Side-chain swaps in a minibinder for a RelE/ParE family toxin

The target was a type II toxin-antitoxin system RelE/ParE family toxin from an unclassified Novosphingobium.

Target sequence: MPSFRITVAARYDLADIDDYSVERFGEEAAEAYARGLTEAFLFLTRYPLSGRLRPELPADTRCKTYRSHLIFYRFTDDTVFIQRILHHSQDAAAHLRP

Starting minibinder: MSKKKKRNKKKAKILKERNKEVFKEAAKKSDPKKAKEIKKAGKELDEKVKSTDDYGKVFKAIFKFFLKHPNLNELDINKIFEGEKKLRKQ

Predicted structure:
Amino acid sequence: MPSFRITVAARYDLADIDDYSVERFGEEAAEAYARGLTEAFLFLTRYPLSGRLRPELPADTRCKTYRSHLIFYRFTDDTVFIQRILHHSQDAAAHLRP
Amino acid sequence: MSKKKKRNKKKAKILKERNKEVFKEAAKKSDPKKAKEIKKAGKELDEKVKSTDDYGKVFKAIFKFFLKHPNLNELDINKIFEGEKKLRKQ
Repeated sequence: MPSFRITVAARYDLADIDDYSVERFGEEAAEAYARGLTEAFLFLTRYPLSGRLRPELPADTRCKTYRSHLIFYRFTDDTVFIQRILHHSQDAAAHLRP
Repeated sequence: MSKKKKRNKKKAKILKERNKEVFKEAAKKSDPKKAKEIKKAGKELDEKVKSTDDYGKVFKAIFKFFLKHPNLNELDINKIFEGEKKLRKQ
């Protein structure tokens, strides 16, 4: 069964999301959101091609929605690499292009 | 009522056990210097979660710990969280 790994950039994204969620909605809501994101990562390990391919982004980047965020990932060597987790209002090209 | 709370506590216990197993396995596969670092980190996280039996709090503590320790990329966090899926079949 494939695994997932979270890039350094995605870890910062998650930390920012958690901090915002705690401040805005409280600890319990932030906890539930983090669980949902992790379940989405596990879903992608089962269905790694389920995200929409984004050809304008490098390295066969795919995108999967979780609530108000987009999970940007790639799948190679039986591993899902979670590259960024961006709010749907953010410019993905600005955050993922070299 | 207590049925939901009892399941929450059982899920928390499983998550703690899986977390300990992941740290133990990673340390076993690592060179001595890295293994010592992994064991120290695992003990630290275990202390953070030992006083709570709430699944959500344990989950978040483990998750945040991994986010703040990028040098521990050898840990297979998939194995920690896959235990929850198996619990649902019981």

All structures and binding effects here were judged from computer predictions of the interface, and none was measured.

The first variant, Phe59Tyr + Lys64Tyr, was predicted to bind about as well as the starting design, which remained the parent for further swaps. Both tyrosines sat in the binder's third helix, but neither design could be placed reliably on the target.

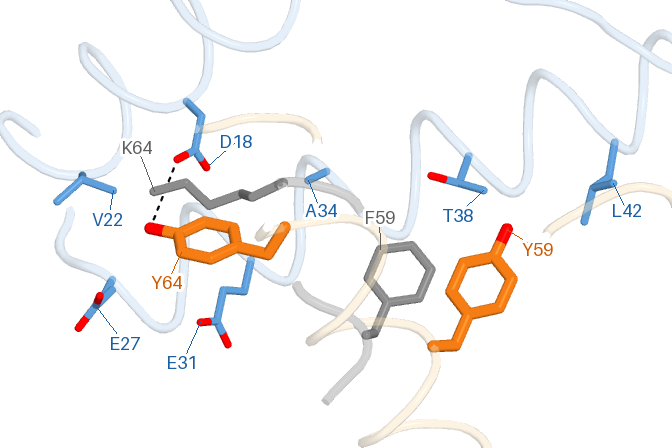
Phe59Tyr + Lys64Tyr, with old side chains in gray, new ones in orange and target residues, including Asp18, Glu31 and Thr38, in blue. Dashes in these pictures mark polar contacts in a single prediction; the discussion ignores those that don't recur across predictions.

Phe63His + Leu67Met was predicted to bind worse. In the third helix, one side chain became more polar and another more flexible, but the binding mode was too uncertain to explain the loss.

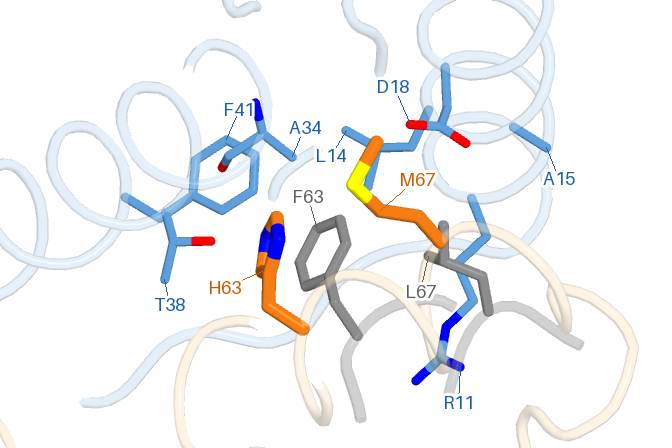
Phe63His + Leu67Met with target Leu14, Ala15, Asp18 and Ala34.

For Gly56Met + Leu67Asn, the predicted effect was negative. The same helix gained bulk at one site and traded a hydrophobic side chain for an amide at another, again with no dependable contacts to interpret.

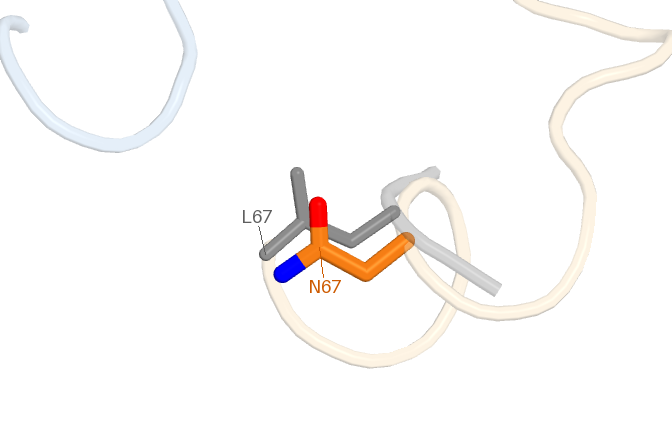
Leu67Asn, with the parent overlaid on the variant's pose and no target residue close enough to draw.

Gly56Leu + Glu84Gln weakened predicted binding. It added a hydrophobic group to the third helix and removed a negative charge from the fourth, while the binder's placement stayed unresolved.

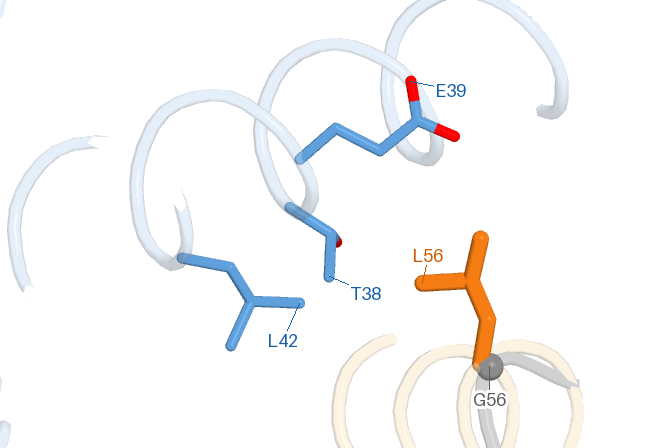
Gly56Leu with target Thr38, Glu39 and Leu42, the parent overlaid on the variant's pose.

Leu67Tyr + Asn73Asp was predicted to be tolerated, without a gain. A ring in the third helix and an acid in the following loop did not settle the binding mode, and the starting design stayed the parent.

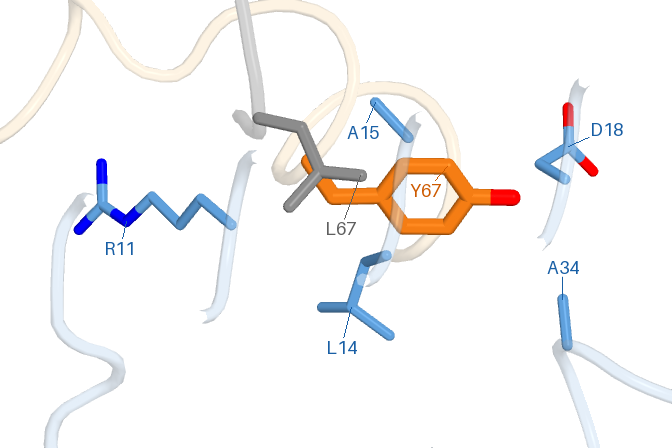
Leu67Tyr with target Arg11, Leu14, Ala15 and Asp18.

Phe66Leu + Phe81Ala was predicted to bind more weakly. Removing a ring from each of the third and fourth helices may have cost hydrophobic packing, though there were no trustworthy contacts to confirm it.

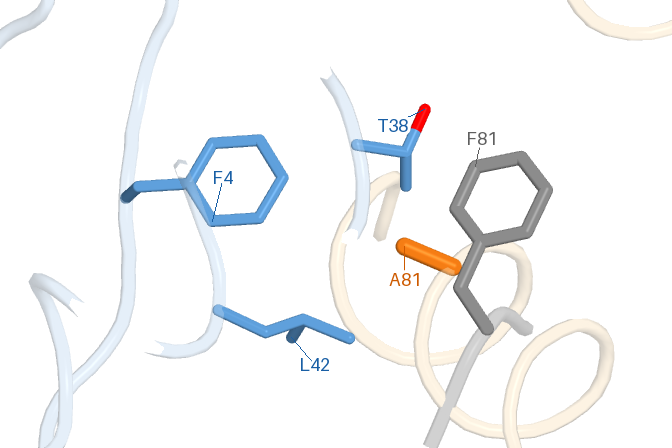
Phe81Ala with target Phe4, Thr38 and Leu42.

Asn73Gln + Lys85Arg was predicted to bind far more tightly and became the parent. The binder now had a well-defined position. In its loop, Gln73 made a backbone hydrogen bond to target Arg5 and also bonded to the backbone of target Ile6. In the fourth helix, Arg85 lay against target Glu39 and formed a salt bridge with it. Both swaps kept similar chemistry while adding reach, which may have helped, but their contributions could not be separated.

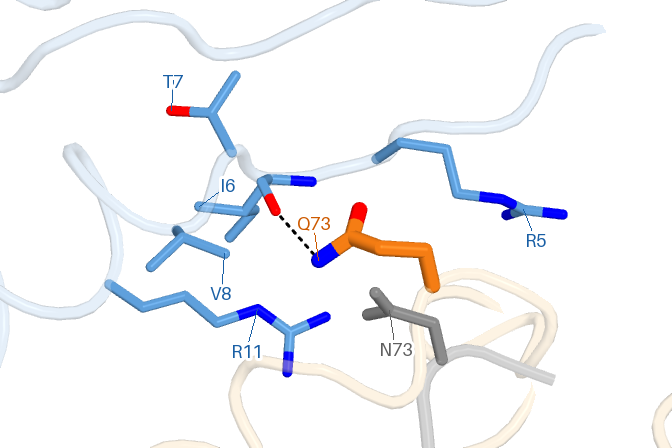
Asn73Gln with target Arg5, Ile6 and Thr7.

With Gln73Asn + Glu74Ile, predicted binding was weaker. The shorter Asn73 lost the hydrogen bonds to target Arg5 and Ile6 and only grazed target Arg11. Binder Glu74 had brushed target Arg5, whereas Ile74 found no lasting partner. This suggested that glutamine's length mattered, although the reversal was not tested alone.

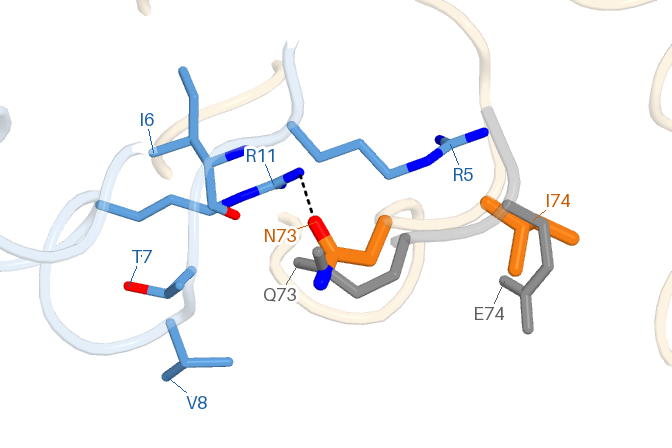
Gln73Asn + Glu74Ile with target Arg5, Ile6 and Arg11.

Gly56Ser + Ile77Leu was predicted to be advantageous and was carried forward. In the fourth helix, Ile77 had rested on target Phe4, while Leu77 reached both Phe4 and Ile6, so leucine's branching may fit this hydrophobic patch better. Ser56, like the glycine, only skimmed target Glu31 and Arg35. Hydrogen bonds also appeared from the binder's Leu72 backbone to target Arg11 and from binder Asn78 to target Thr45.

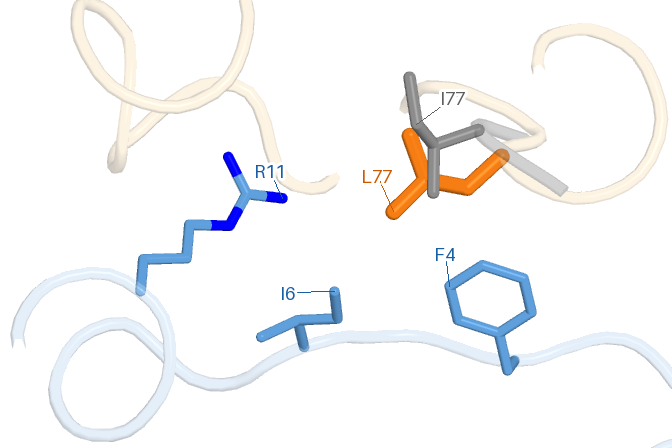
Ile77Leu with target Phe4, Ile6 and Arg11.

Lys64Met + Arg88Ala was predicted to be highly damaging. Binder Lys64 had formed a salt bridge with target Asp18, and binder Arg88 with target Glu39, despite lying against the target's similarly charged Arg35. The variant could no longer be placed reliably, plausibly because neutral side chains could replace neither ion pair.

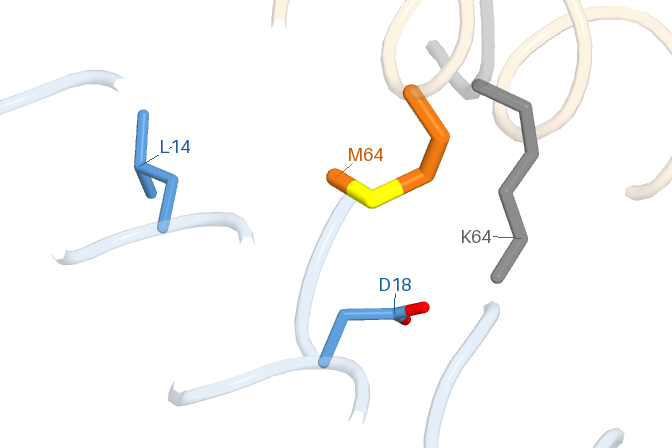
Lys64Met with target Leu14 and Asp18.

The predicted effect of Phe66Ile + Leu67Ile was positive, making it the new parent. Binder Phe66 had made only glancing contact with target Arg11, but Ile66 nestled against it and added a backbone hydrogen bond. Ile67 kept leucine's contacts with target Leu14 and Ala15. A smaller side chain at binder position 66 may have let the helix sit closer to the arginine.

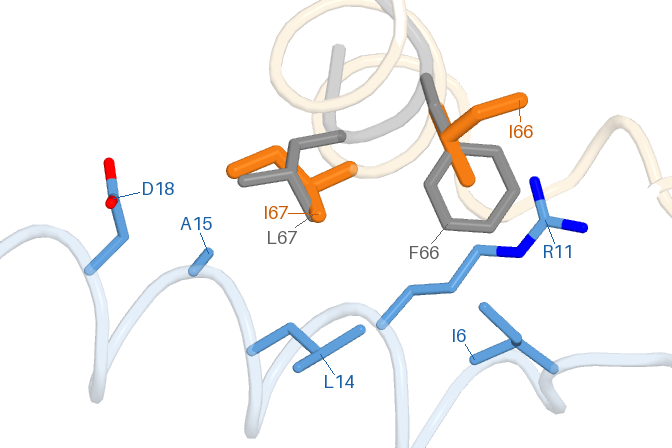
Phe66Ile + Leu67Ile with target Arg11, Leu14 and Ala15.

Glu82Pro + Glu84Gly was predicted to bind much worse. Binder position 82 lost a light contact with target Leu42, and position 84 exchanged a salt bridge with target Arg35 for a faint touch on target Arg46. Proline and glycine both tend to destabilize helices, so the fourth helix itself may also have suffered.

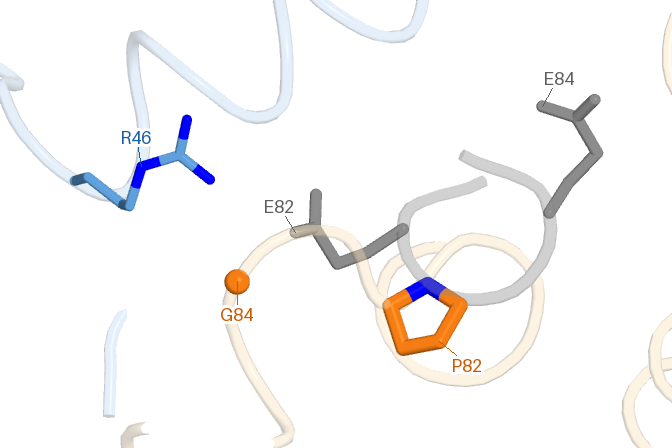
Glu82Pro + Glu84Gly with target Arg46, the parent overlaid on the variant's pose.

Predicted binding was far weaker for Lys60Asn + Glu82Leu. In the third helix, Asn60 still leaned on target Glu31 but lacked lysine's salt bridge to target Glu27, and binder Phe59 and Phe63 lost some packing. Leu82 packed against target Met1 and Leu42, and binder Lys64 picked up target Glu27, yet these gains apparently did not compensate.

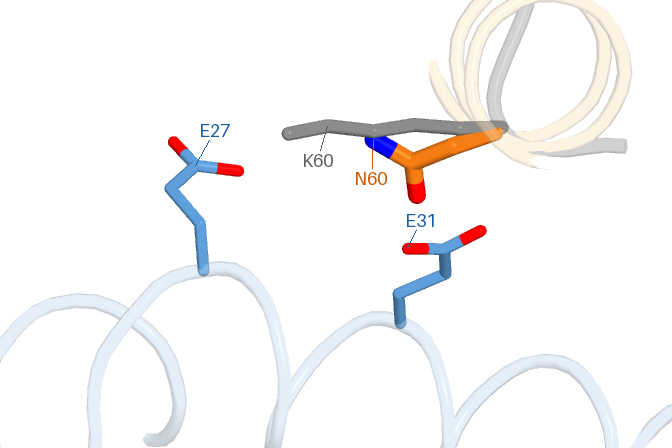
Lys60Asn with target Glu27 and Glu31.

Lys64His + Leu77Phe had a strongly negative predicted effect. The shorter, mostly neutral His64 reduced the salt bridge with target Asp18 to a hydrogen bond. Phe77 kept target Phe4 but met Arg11 in place of Ile6, perhaps because the ring was too large for leucine's spot. The binder's loop also lost packing against target Thr7 and Tyr12.

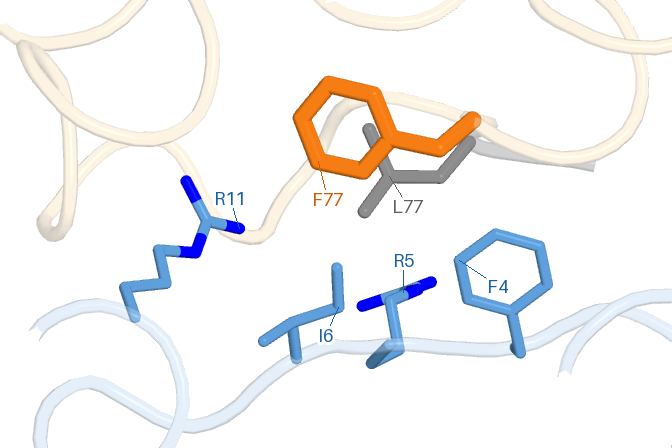
Leu77Phe with target Phe4, Ile6 and Arg11.

Leu77Lys + Arg85Gln was predicted to bind much more weakly. Lys77 stayed on target Phe4 but left Ile6 and brought a positive charge near target Arg11. Gln85 could not keep the salt bridge with target Glu39. Repulsion, poorer packing and the missing ion pair could all have contributed.

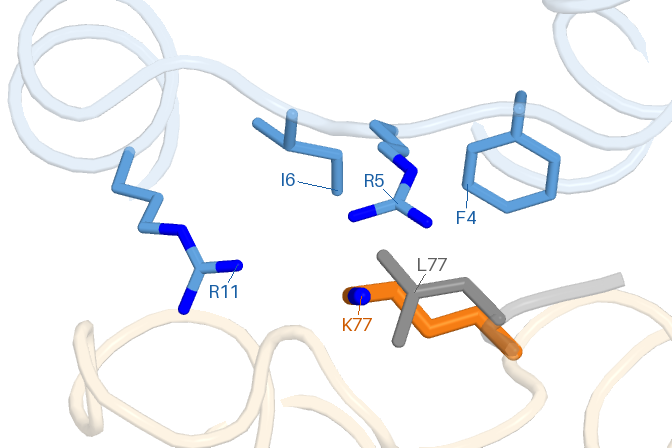
Leu77Lys with target Phe4, Ile6 and Arg11.

Phe59Ser + Asp76Tyr was predicted to be severely damaging, and the binding mode became uncertain. Binder Phe59 had covered target Glu31, Ala34, Arg35 and Thr38, a stretch of helix too broad for serine to span. In the loop, Asp76 had hydrogen-bonded to target Ser3. Either swap could have been responsible.

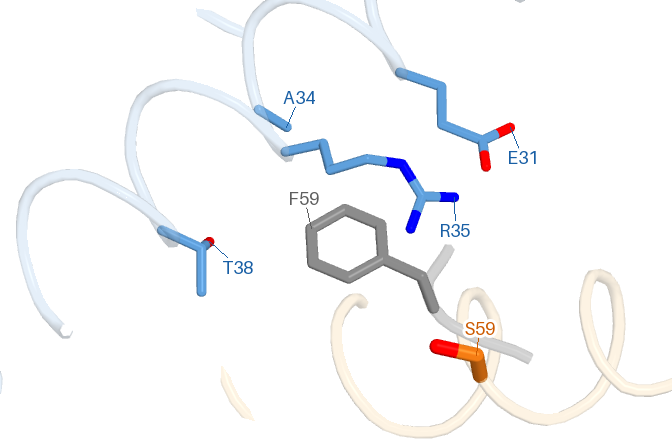
Phe59Ser with target Glu31, Ala34, Arg35 and Thr38, the variant overlaid on the parent's pose.

For Lys64Arg + Leu75Arg, predicted binding was much weaker. Arg64 kept the salt bridge to target Asp18 and added one to Glu27, while Arg75 in the loop lost leucine's slight contact with target Arg5. The binder shifted, giving up contacts through Phe59, Lys60 and Phe63. Adding a positive charge near target Arg5 might have prompted the move, but the contacts did not establish that.

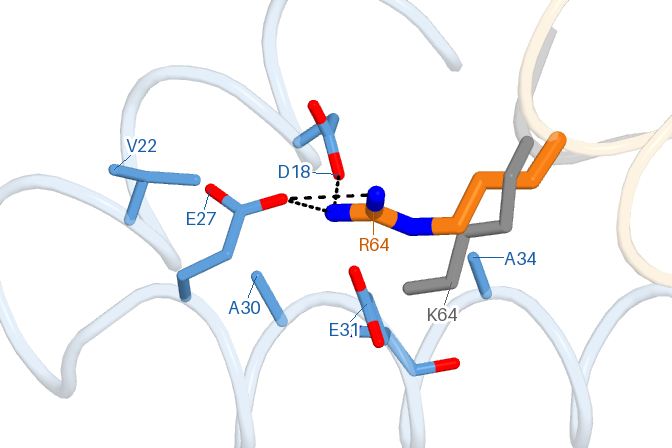
Lys64Arg with target Asp18, Glu27 and Glu31, the parent overlaid on the variant's pose.

Phe63Tyr + Lys64Arg was predicted to bind better and was kept. Arg64 again bridged target Asp18 and Glu27, where the parent's lysine had reached only Asp18, an arrangement suited to arginine's broad charged tip. The ring at binder position 63 moved from target Leu14, Asp18 and Ala34 to Ala34 and Thr38, and binder Ser56 gained a hydrogen bond to target Glu31. Since Lys64Arg appeared in both a loss and a gain, the accompanying swap evidently mattered.

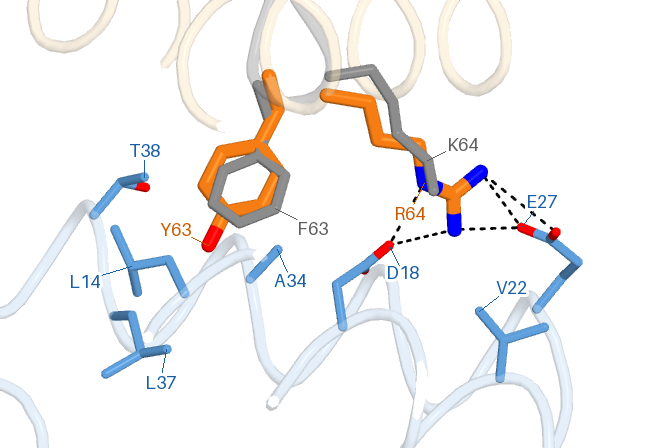
Phe63Tyr + Lys64Arg with target Asp18, Glu27, Ala34 and Thr38.

That variant was the best overall, with a confidently modelled interface and far stronger predicted binding than the start. It carried Gly56Ser + Phe63Tyr + Lys64Arg + Phe66Ile + Leu67Ile + Asn73Gln + Ile77Leu + Lys85Arg.

Final sequence: MSKKKKRNKKKAKILKERNKEVFKEAAKKSDPKKAKEIKKAGKELDEKVKSTDDYSKVFKAIYRFIIKHPNLQELDLNKIFEGERKLRKQ

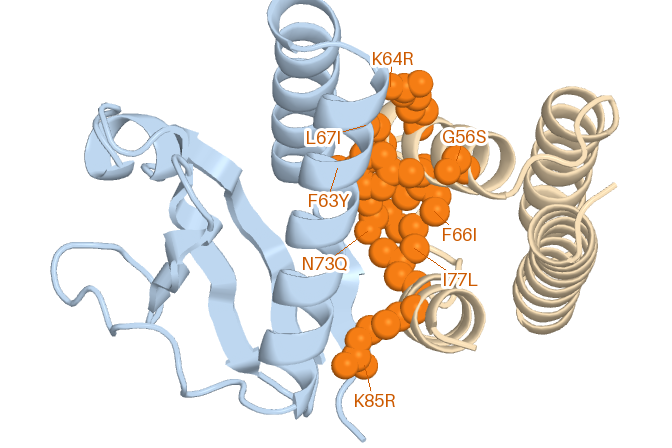
The final complex, with the target in pale blue, the binder in pale orange and side chains that differ from the start as orange spheres.

Against this target, the predictions favored an interface built from two binder helices and the loop between them. The third helix did best with lysine or arginine at 60 and 64 facing target Glu27 and Asp18, aromatic rings at 59 and 63 along the target helix from Glu31 to Thr38, and isoleucines at 66 and 67 beside target Arg11, Leu14 and Ala15. In the loop, the favored arrangement had backbone groups bonding to target Arg11 and a glutamine at 73 reaching the target strand at Arg5 and Ile6.

On the fourth helix, the predictions favored a medium-sized hydrophobic leucine at 77 against target Phe4 and Ile6, a ring at 81 against target Thr38 and Leu42, an acid at 84 for target Arg35, and arginines at 85 and 88, which ended up at target Leu42 and Glu39 respectively. They argued against neutralizing the salt bridges, putting positive charge at binder positions 75 or 77, enlarging 77 to a ring, or placing proline and glycine in the fourth helix. Because the swaps always came in pairs, each preference for a single position remained an inference.